Scientist: A loop phenylalanine is the lone aromatic residue at this site on our target, a transcriptional repressor from a Parvularculaceae bacterium. The binder is a nanobody, numbered sequentially along its chain.

The target sequence is: MSSESKRVLEAAGVQPTRIRLALAEYLFDGVNKHVTVQQAFDILRGKRLQPSLASLYNTLNEFCRAGLIRKVSLDGGAAWFDTNMAPHYHLYHEDEGRLEDIDTDALKITGRPQLPKGATVRTIDVIIRVASR

The starting nanobody is: QVQLVESGGGLVQPGGSLRLSCAASGFTLSDYQLYWVRQAPGKGPEWLSHMPPSSDDTKYTDSVKGRFTISRDNAKNTLYLQMNSLKPDDTAVYYCVALRLNPGLLLYWGQGTQVTVSS

Co-folded model of the target and the binder:
């Protein structure tokens, strides 16, 4: 498990430090997940590692730059990091503060905006916010 | 049988250009995170460029930005690196790397192709 995480980080151009290896072992365990900086901190604390929150945020951004995870932006909330690099959309469960992946096939988007000359669509990001009644 | 095979390396003068190819067999390249990595003699590997499955969000290390271009041809299942304005410091073995984190962690490296930039 730790040797696999080391190989992943090296392939993506990330120096495999102790903190980065521990985080990679959690994030890349075969199950897609979403994580905030605070959640990553709590996970590392369970492994007897306590980097500063700033250092941990910088590590997560390094993973984003390396193409290992992506950022998901929500209004008024903490930054989320997502291990699922395939095309997908999200449900945000407001009462729980939880992101859930949904397939792009679960939602049909119609219409084509007029794009500037020479532009192509890079991504379409959809977040559906839900709350209990 | 899974393979990544690089080609297109060789000897080139400073200021010249080369295009490297990386042909994949046994898997669909567009489902993977794709990287170009080089290793100069006596040095550790250097990450150069990354292409995600969506292909339009490409990234480059500062030392090659503006000179190198990563691209993919899905019909040929082939990754490319166009290298322009080559410098002696670009001399290295160049590798393509395919990584899939989900479902299942899979990591493939090519055998490498030598690029030598010298007068």
């Amino acid at each position: 498990m730790s040797s696999e995480s080391k190989r992943v980080l090296e392939a993506a151009g990330v120096q495999p430090t102790r903190i980065r290896l521990a985080l990679a072992e959690y994030l890349f365990d075969g199950v897609n997940k979403h994580v905030t900086v605070q959640q990553a901190f709590d996970i590392l604390r369970g492994k007897r590692l306590q980097p500063s929150l700033a250092s941990l945020y910088n590590t997560l951004n390094e993973f984003c730059r390396a193409g290992l995870i992506r950022k998901v932006s929500l209004d008024g909330g903490a930054a989320w990091f997502d291990t699922n690099m395939a095309p997908h959309y999200h449900l945000y469960h407001e009462d729980e503060g939880r992101l859930e992946d949904i397939d792009t096939d679960a939602l049909k988007i119609t219409g084509r905006p007029q794009l500037p000359k020479g532009a192509t669509v890079r991504t379409i990001d959809v977040i559906i916010r839900v709350a209990s009644r | 049988q899974v393979q990544l095979v690089e080609s297109g390396g060789g000897l080139v003068q400073p200021g010249g250009s080369l295009r490297l190819s990386c042909a994949a067999s046994g898997f669909t390249l567009s489902d993977y995170q794709l990287y170009w990595v080089r290793q100069a003699p006596g040095k550790g590997p250097e990450w150069l460029s990354h292409m995600p499955p969506s292909s339009d969000d490409t990234k480059y290390t500062d030392s090659v930005k503006g000179r190198f271009t990563i691209s993919r041809d899905n019909a040929k299942n082939t990754l490319y690196l166009q290298m322009n304005s080559l410098k002696p410091d670009d001399t290295a073995v160049y590798y393509c790397v395919a990584l899939r984190l989900n479902p299942g962690l899979l990591l493939y490296w090519g055998q490498g192709t030598q690029v030598t930039v010298s007068s």

Colleague: That is the target's Phe28, which the binder's CDR3 loop meets along with the helix running from Glu4 to Ala12. CDR1 lies against target Ala12 and Ala66, and CDR2 reaches target Arg122. All structures and outcomes here are computed predictions, with no binding measurements behind them.

Scientist: The binder's Tyr35, in CDR1, rests on target Ala12 and hydrogen-bonds to the backbone of Ala66. Were the binder to carry Tyr35→Glu, how would it fare?

Colleague: Likely worse than the start, which remains our working design. The variant has no reliable placement on the target. Glutamate probably cannot replace the ring's nonpolar surface or the hydroxyl's reach to the backbone.

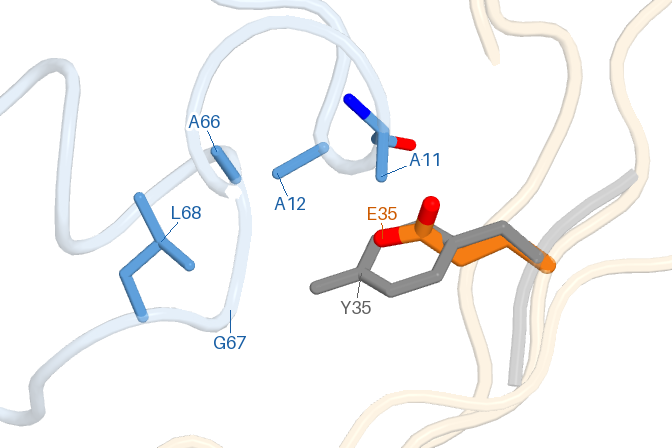
Tyr35→Glu overlaid on the earlier pose, with the old side chain gray, the new one orange, and target Ala11, Ala12, Ala66, Gly67 and Leu68 blue. Only one of the repeated predictions is pictured each time, with dashes for its possible hydrogen bonds; the description keeps to bonds found in a majority of the models.

Scientist: Consider Leu101→Ala in CDR3, where the leucine touches target Phe28 and Leu68. Does it raise, lower or preserve predicted binding?

Colleague: Raises it, and this becomes the working design. Alanine keeps Phe28 and trades Leu68 for target Val8. Binder Trp47 gains packing and a backbone hydrogen bond at target Ala11, and binder Pro53 meets target Met85. Binder Leu99, Asn102 and Leu107 lose target Val8, Asn32 and Arg7, respectively. The smaller side chain may let the whole nanobody settle differently.

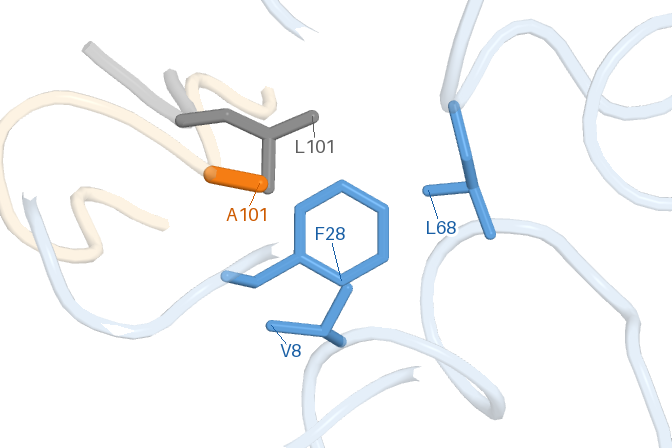
Leu101→Ala with target Val8, Phe28 and Leu68.

Scientist: Gln33 in CDR1 lies against target Gly67 and Met85, hydrogen-bonding to the glycine's backbone. Can you tell me whether Gln33→Gly improves predicted affinity?

Colleague: No, predicted affinity drops sharply, so Gln33 stays. No convincing complex emerges. Glycine has no side chain to make those contacts, and its flexibility may also loosen the loop.

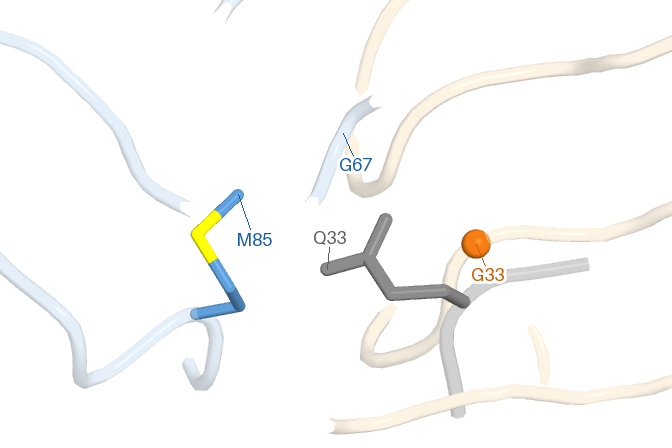
Gln33→Gly with target Gly67 and Met85.

Scientist: Asn102 in CDR3 hydrogen-bonds to the target backbone at Leu27 and Gly30, and nestles against Phe28 and Gly30. After Asn102→Arg, how well is the nanobody expected to bind?

Colleague: Probably far less well than the working design, and its position becomes uncertain. A long, charged arginine may not fit where a compact, neutral amide meets the target's backbone.

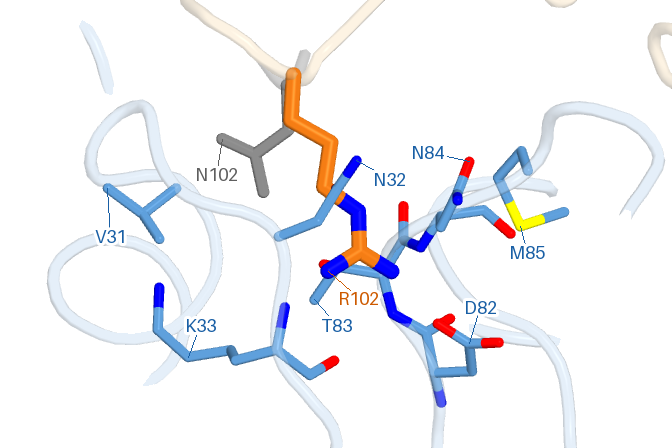
Asn102→Arg overlaid on the earlier pose, with target residues including Val31, Asn32, Thr83 and Met85.

Scientist: Leu107 in CDR3 sits against target Ala11. How would a design carrying Leu107→Phe fare relative to the working design?

Colleague: Likely much worse, with no dependable binding orientation. Both side chains are hydrophobic, so shape is the plausible difficulty: a rigid ring may not lie against this helix as leucine does.

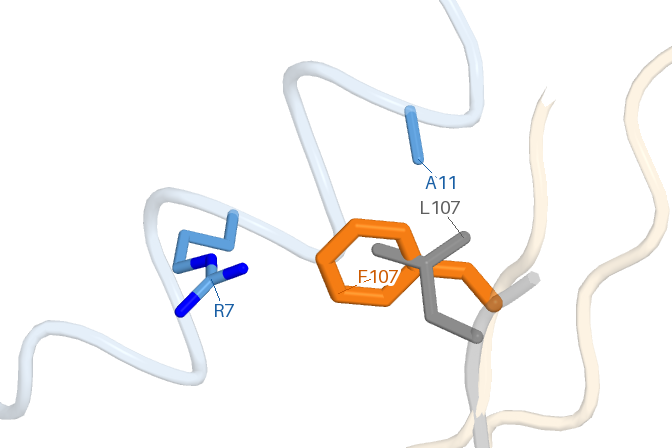
Leu107→Phe with target Arg7 and Ala11.

Scientist: Take Asp57→Gly in CDR2, where the aspartate forms a salt bridge with target Arg122. Does modelled binding rise, fall or hold?

Colleague: It falls a long way, and the prediction cannot settle on a complex. Losing the charge pair could contribute, as could extra backbone freedom, and this substitution does not separate the two.

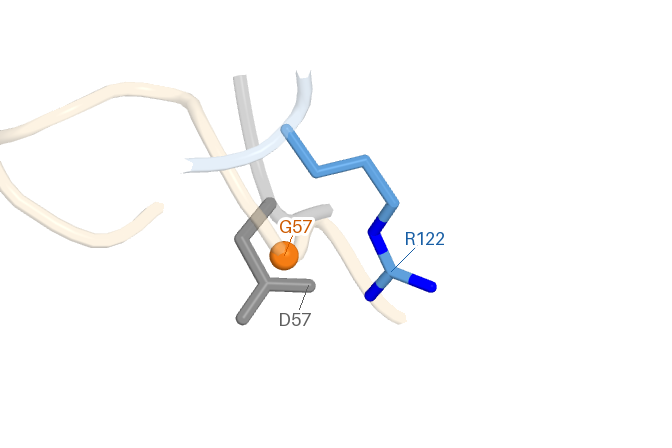
Asp57→Gly overlaid on the earlier pose, with target Arg122.

Scientist: The binder still has Asn102 bonded to the backbone of target Leu27 and Gly30. Does Asn102→Leu improve computed affinity?

Colleague: No, computed affinity drops steeply, and no trustworthy contacts can be assigned. Leucine is close to asparagine in size, but its side chain cannot hydrogen-bond, which suggests that filling this space is not enough.

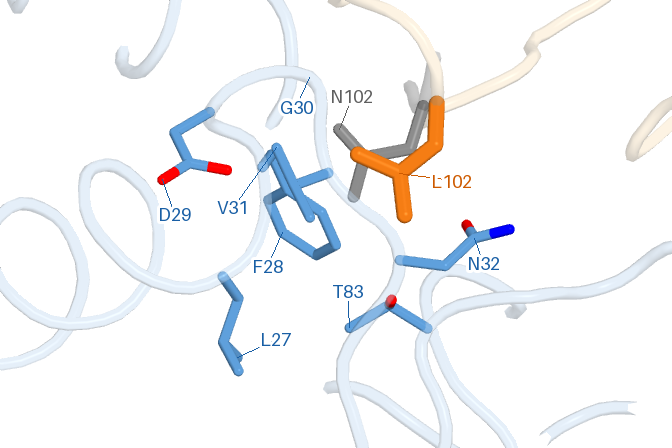
Asn102→Leu with target Leu27 through Asn32 and Thr83.

Scientist: And after Asn102→Thr, replacing the same amide beside target Phe28 and Gly30, how well should it bind?

Colleague: Much less well than the working design, by prediction, and without a well-defined placement. Threonine is polar, but it is short and branches near the backbone, so its hydroxyl probably cannot reach the amide's partners.

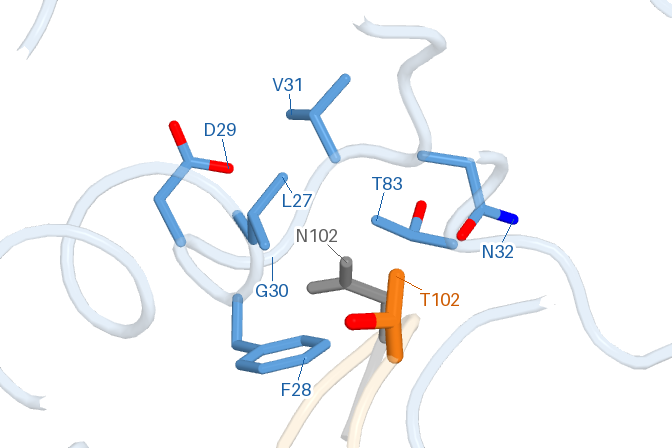
Asn102→Thr with target Leu27 through Asn32 and Thr83.

Scientist: Pro53 in CDR2 leans on target Met85 and Ala86. Were the binder to carry Pro53→Trp, how would it compare?

Colleague: Likely worse, so Pro53 stays. Tryptophan keeps both neighbours and adds target Pro87, so the contacts do not explain the loss. Perhaps proline's constrained backbone holds the loop in a useful shape.

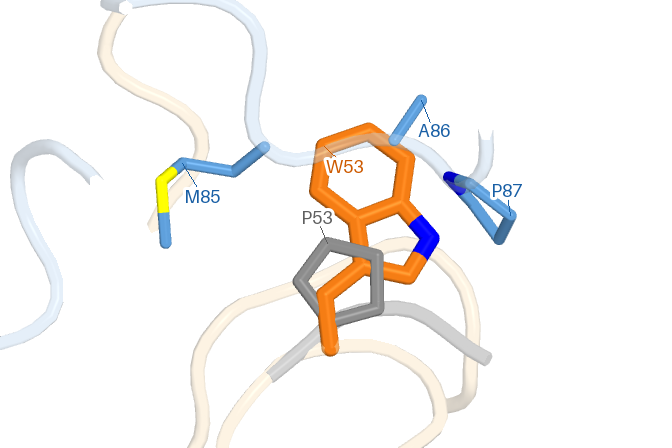
Pro53→Trp with target Met85, Ala86 and Pro87.

Scientist: Consider Asn102→Gln, at the binder residue that bonds to target Leu27 and Gly30. Does it raise, lower or preserve predicted binding?

Colleague: Raises it greatly, making Leu101→Ala + Asn102→Gln the working design. Glutamine keeps those bonds and the packing against target Phe28 and Gly30. It adds hydrogen bonds to the target backbone at Asp29 and Val31, and to Asn32 and Thr83. An extra methylene apparently carries the same neutral amide within reach of more partners. The gain comes even though binder Asp57 loses its salt bridge to target Arg122.

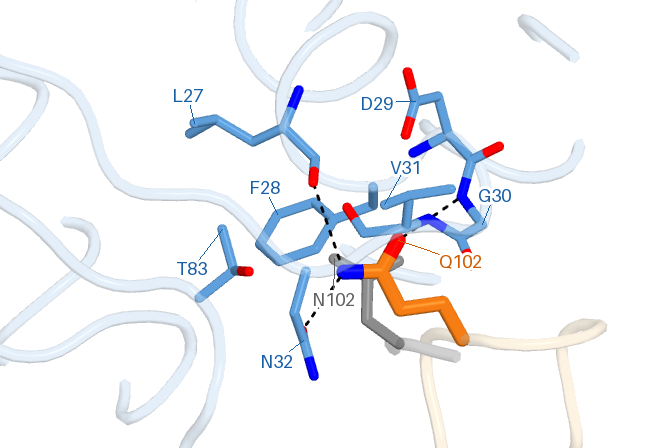
Asn102→Gln with target Leu27 through Asn32 and Thr83.

Scientist: Leu105 in CDR3 lies along the target helix at Glu4, Arg7 and Val8. Can you say whether Leu105→Ile improves expected affinity?

Colleague: No, expected affinity drops, and leucine stays. Isoleucine keeps Glu4 and Val8 but loses Arg7. Nearby, binder Leu99 shifts from target Ala11 to Val8, and binder Ala101 loses that valine. Binder Gln102 and Leu107 pick up packing against target Val31 and Arg7, respectively. Branching closer to the backbone may nudge CDR3 into a poorer fit.

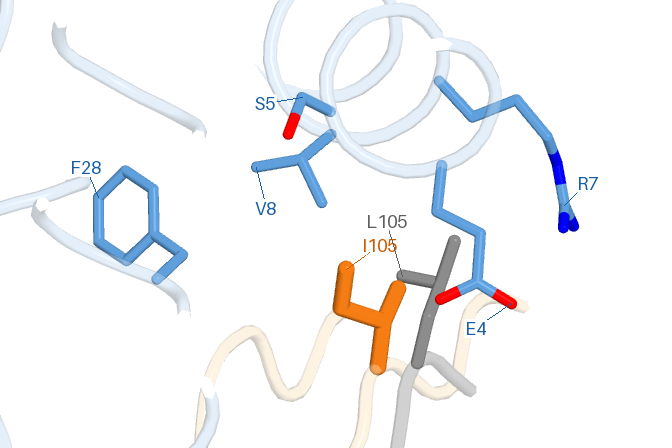
Leu105→Ile with target Glu4, Ser5, Arg7, Val8 and Phe28.

Scientist: Binder Gln102 hydrogen-bonds along the target's Leu27 to Asn32 stretch and to Thr83. After Gln102→Phe, how well is the design predicted to bind?

Colleague: Probably far less well than before, with no credible docked arrangement. A phenyl ring offers none of the amide's hydrogen bonds, and it may crowd the target loop while leaving its polar groups unpaired.

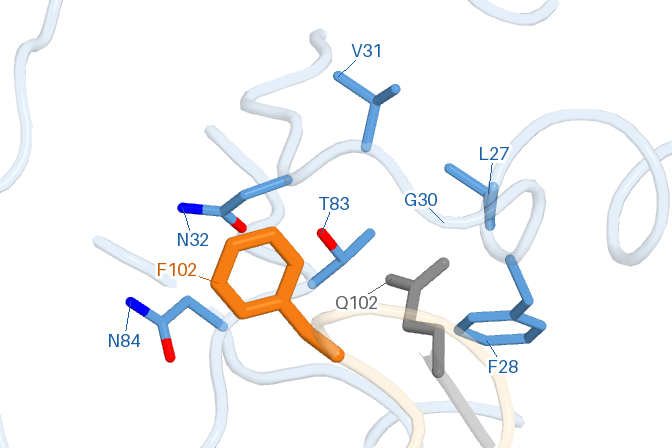
Gln102→Phe with target residues including Leu27, Phe28, Gly30, Asn32 and Thr83.

Scientist: Ser55 in CDR2 only grazes target Pro87. With Ser55→Trp, how would the binder fare?

Colleague: Likely on par with the working design, and the substitution is not carried forward. Tryptophan spreads over target Pro87, Thr123 and Ile124. Binder Asp57 regains its salt bridge to target Arg122, while binder Gln102 loses its bond to target Val31. These changes may simply offset one another.

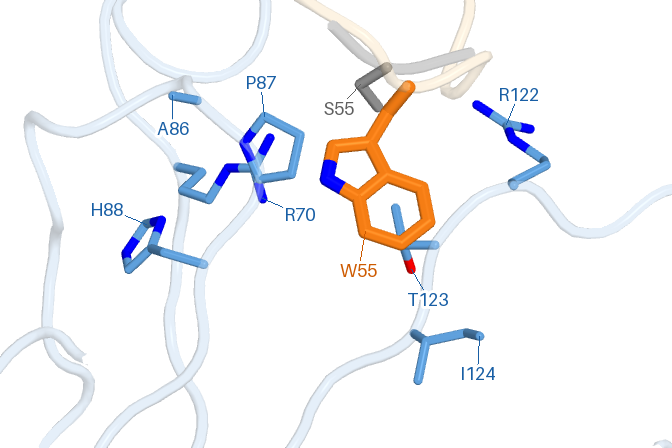
Ser55→Trp with target residues including Pro87, Arg122, Thr123 and Ile124.

Scientist: Take Leu105→Tyr, replacing the binder leucine that touches target Glu4, Arg7 and Val8. Does computed binding rise, fall or hold?

Colleague: It falls heavily, and the nanobody can no longer be placed with confidence. Together with the isoleucine result, this suggests that the helix surface suits leucine's particular shape, and that a larger, rigid ring is harder to accommodate.

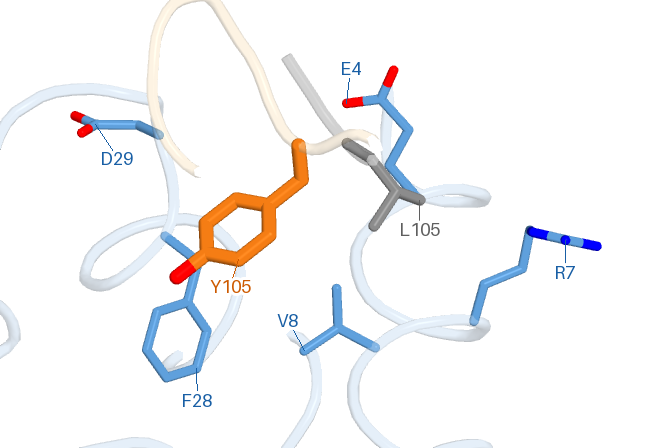
Leu105→Tyr with target Glu4, Arg7, Val8, Phe28 and Asp29.

Scientist: Pro52 in CDR2 makes only glancing contact with target Met85. Does Pro52→Gly improve predicted affinity?

Colleague: Yes, predicted affinity improves, and the substitution joins the working design. Glycine itself has no consistent contact with the target. However, binder His50 now meets target Ala66, and binder Ser54 and Ser55 hydrogen-bond to the backbones of target Met85 and Arg122, respectively. Ser54 gives up target Pro87, and binder Gln102 loses its bond to target Val31. Removing the proline ring probably frees the neighbouring residues to fit better.

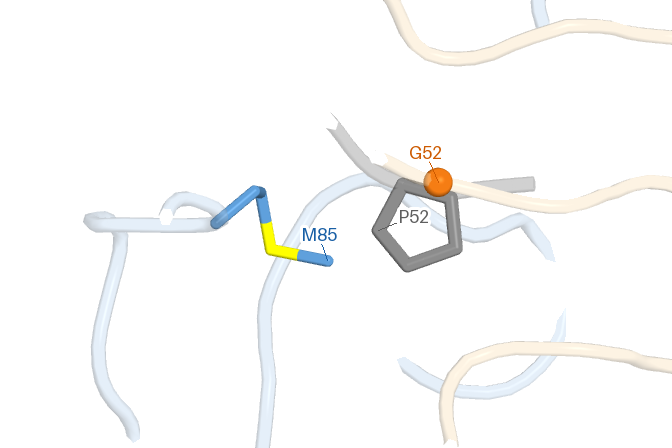
Pro52→Gly with target Met85.

Scientist: Binder Tyr35 still touches target Ala12 and bonds to the backbone of Ala66. After Tyr35→Asp, how well is the design expected to bind?

Colleague: Probably much less well than before, with no clear position on the target. As with glutamate, a shorter, negatively charged side chain seems poorly suited to a patch of alanines and backbone.

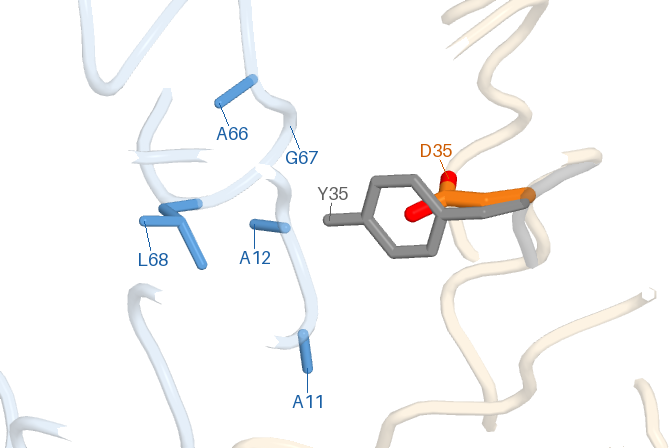
Tyr35→Asp overlaid on the earlier pose, with target Ala11, Ala12, Ala66, Gly67 and Leu68.

Scientist: Which design comes out best overall?

Colleague: The one with Pro52→Gly + Leu101→Ala + Asn102→Gln. It is predicted to bind far better than the start, and its interface is modelled with confidence.

Its sequence is: QVQLVESGGGLVQPGGSLRLSCAASGFTLSDYQLYWVRQAPGKGPEWLSHMGPSSDDTKYTDSVKGRFTISRDNAKNTLYLQMNSLKPDDTAVYYCVALRAQPGLLLYWGQGTQVTVSS

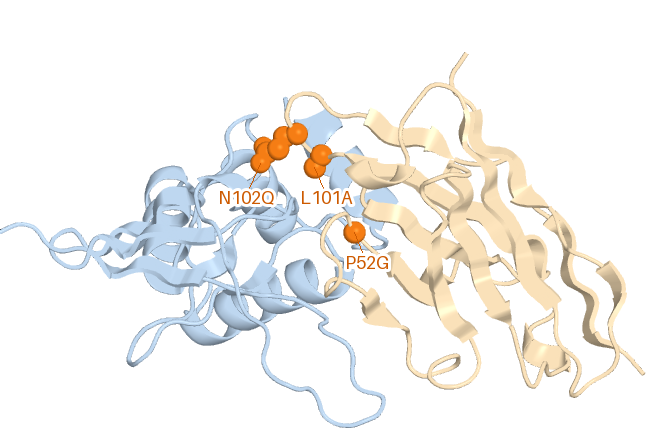
The whole final complex, with the target pale blue, the binder pale orange and the side chains that differ from the start as orange spheres.

Scientist: So what does this target want from a binder?

Colleague: In CDR3, the predictions favor a neutral amide at position 102, with glutamine best reaching the target's Phe28 loop and Thr83. They prefer a small alanine at 101, and leucines at 105 and 107 against the target helix. In CDR1, they favor Gln33 and Tyr35, which bond to the target backbone at Gly67 and Ala66. Framework Trp47 covers target Ala11 through Gly13, though no substitution tests it.

In CDR2, they favor glycine at 52, proline at 53 and aspartate over glycine at 57, with Ser54 and Ser55 supplying hydrogen bonds. Binder Asp56, also untested, pairs with target Arg70 but sits near the like charge of target Asp125.

The predictions argue against acidic residues at binder position 35, glycine at 33, isoleucine at 105, and aromatic rings at 53, 105 or 107. At 102, arginine, threonine, leucine and phenylalanine all fare badly. Even where added bulk is tolerated, at 55, it brings no predicted gain. The favored binder fits closely and places its hydrogen bonds precisely on the target's exposed backbone.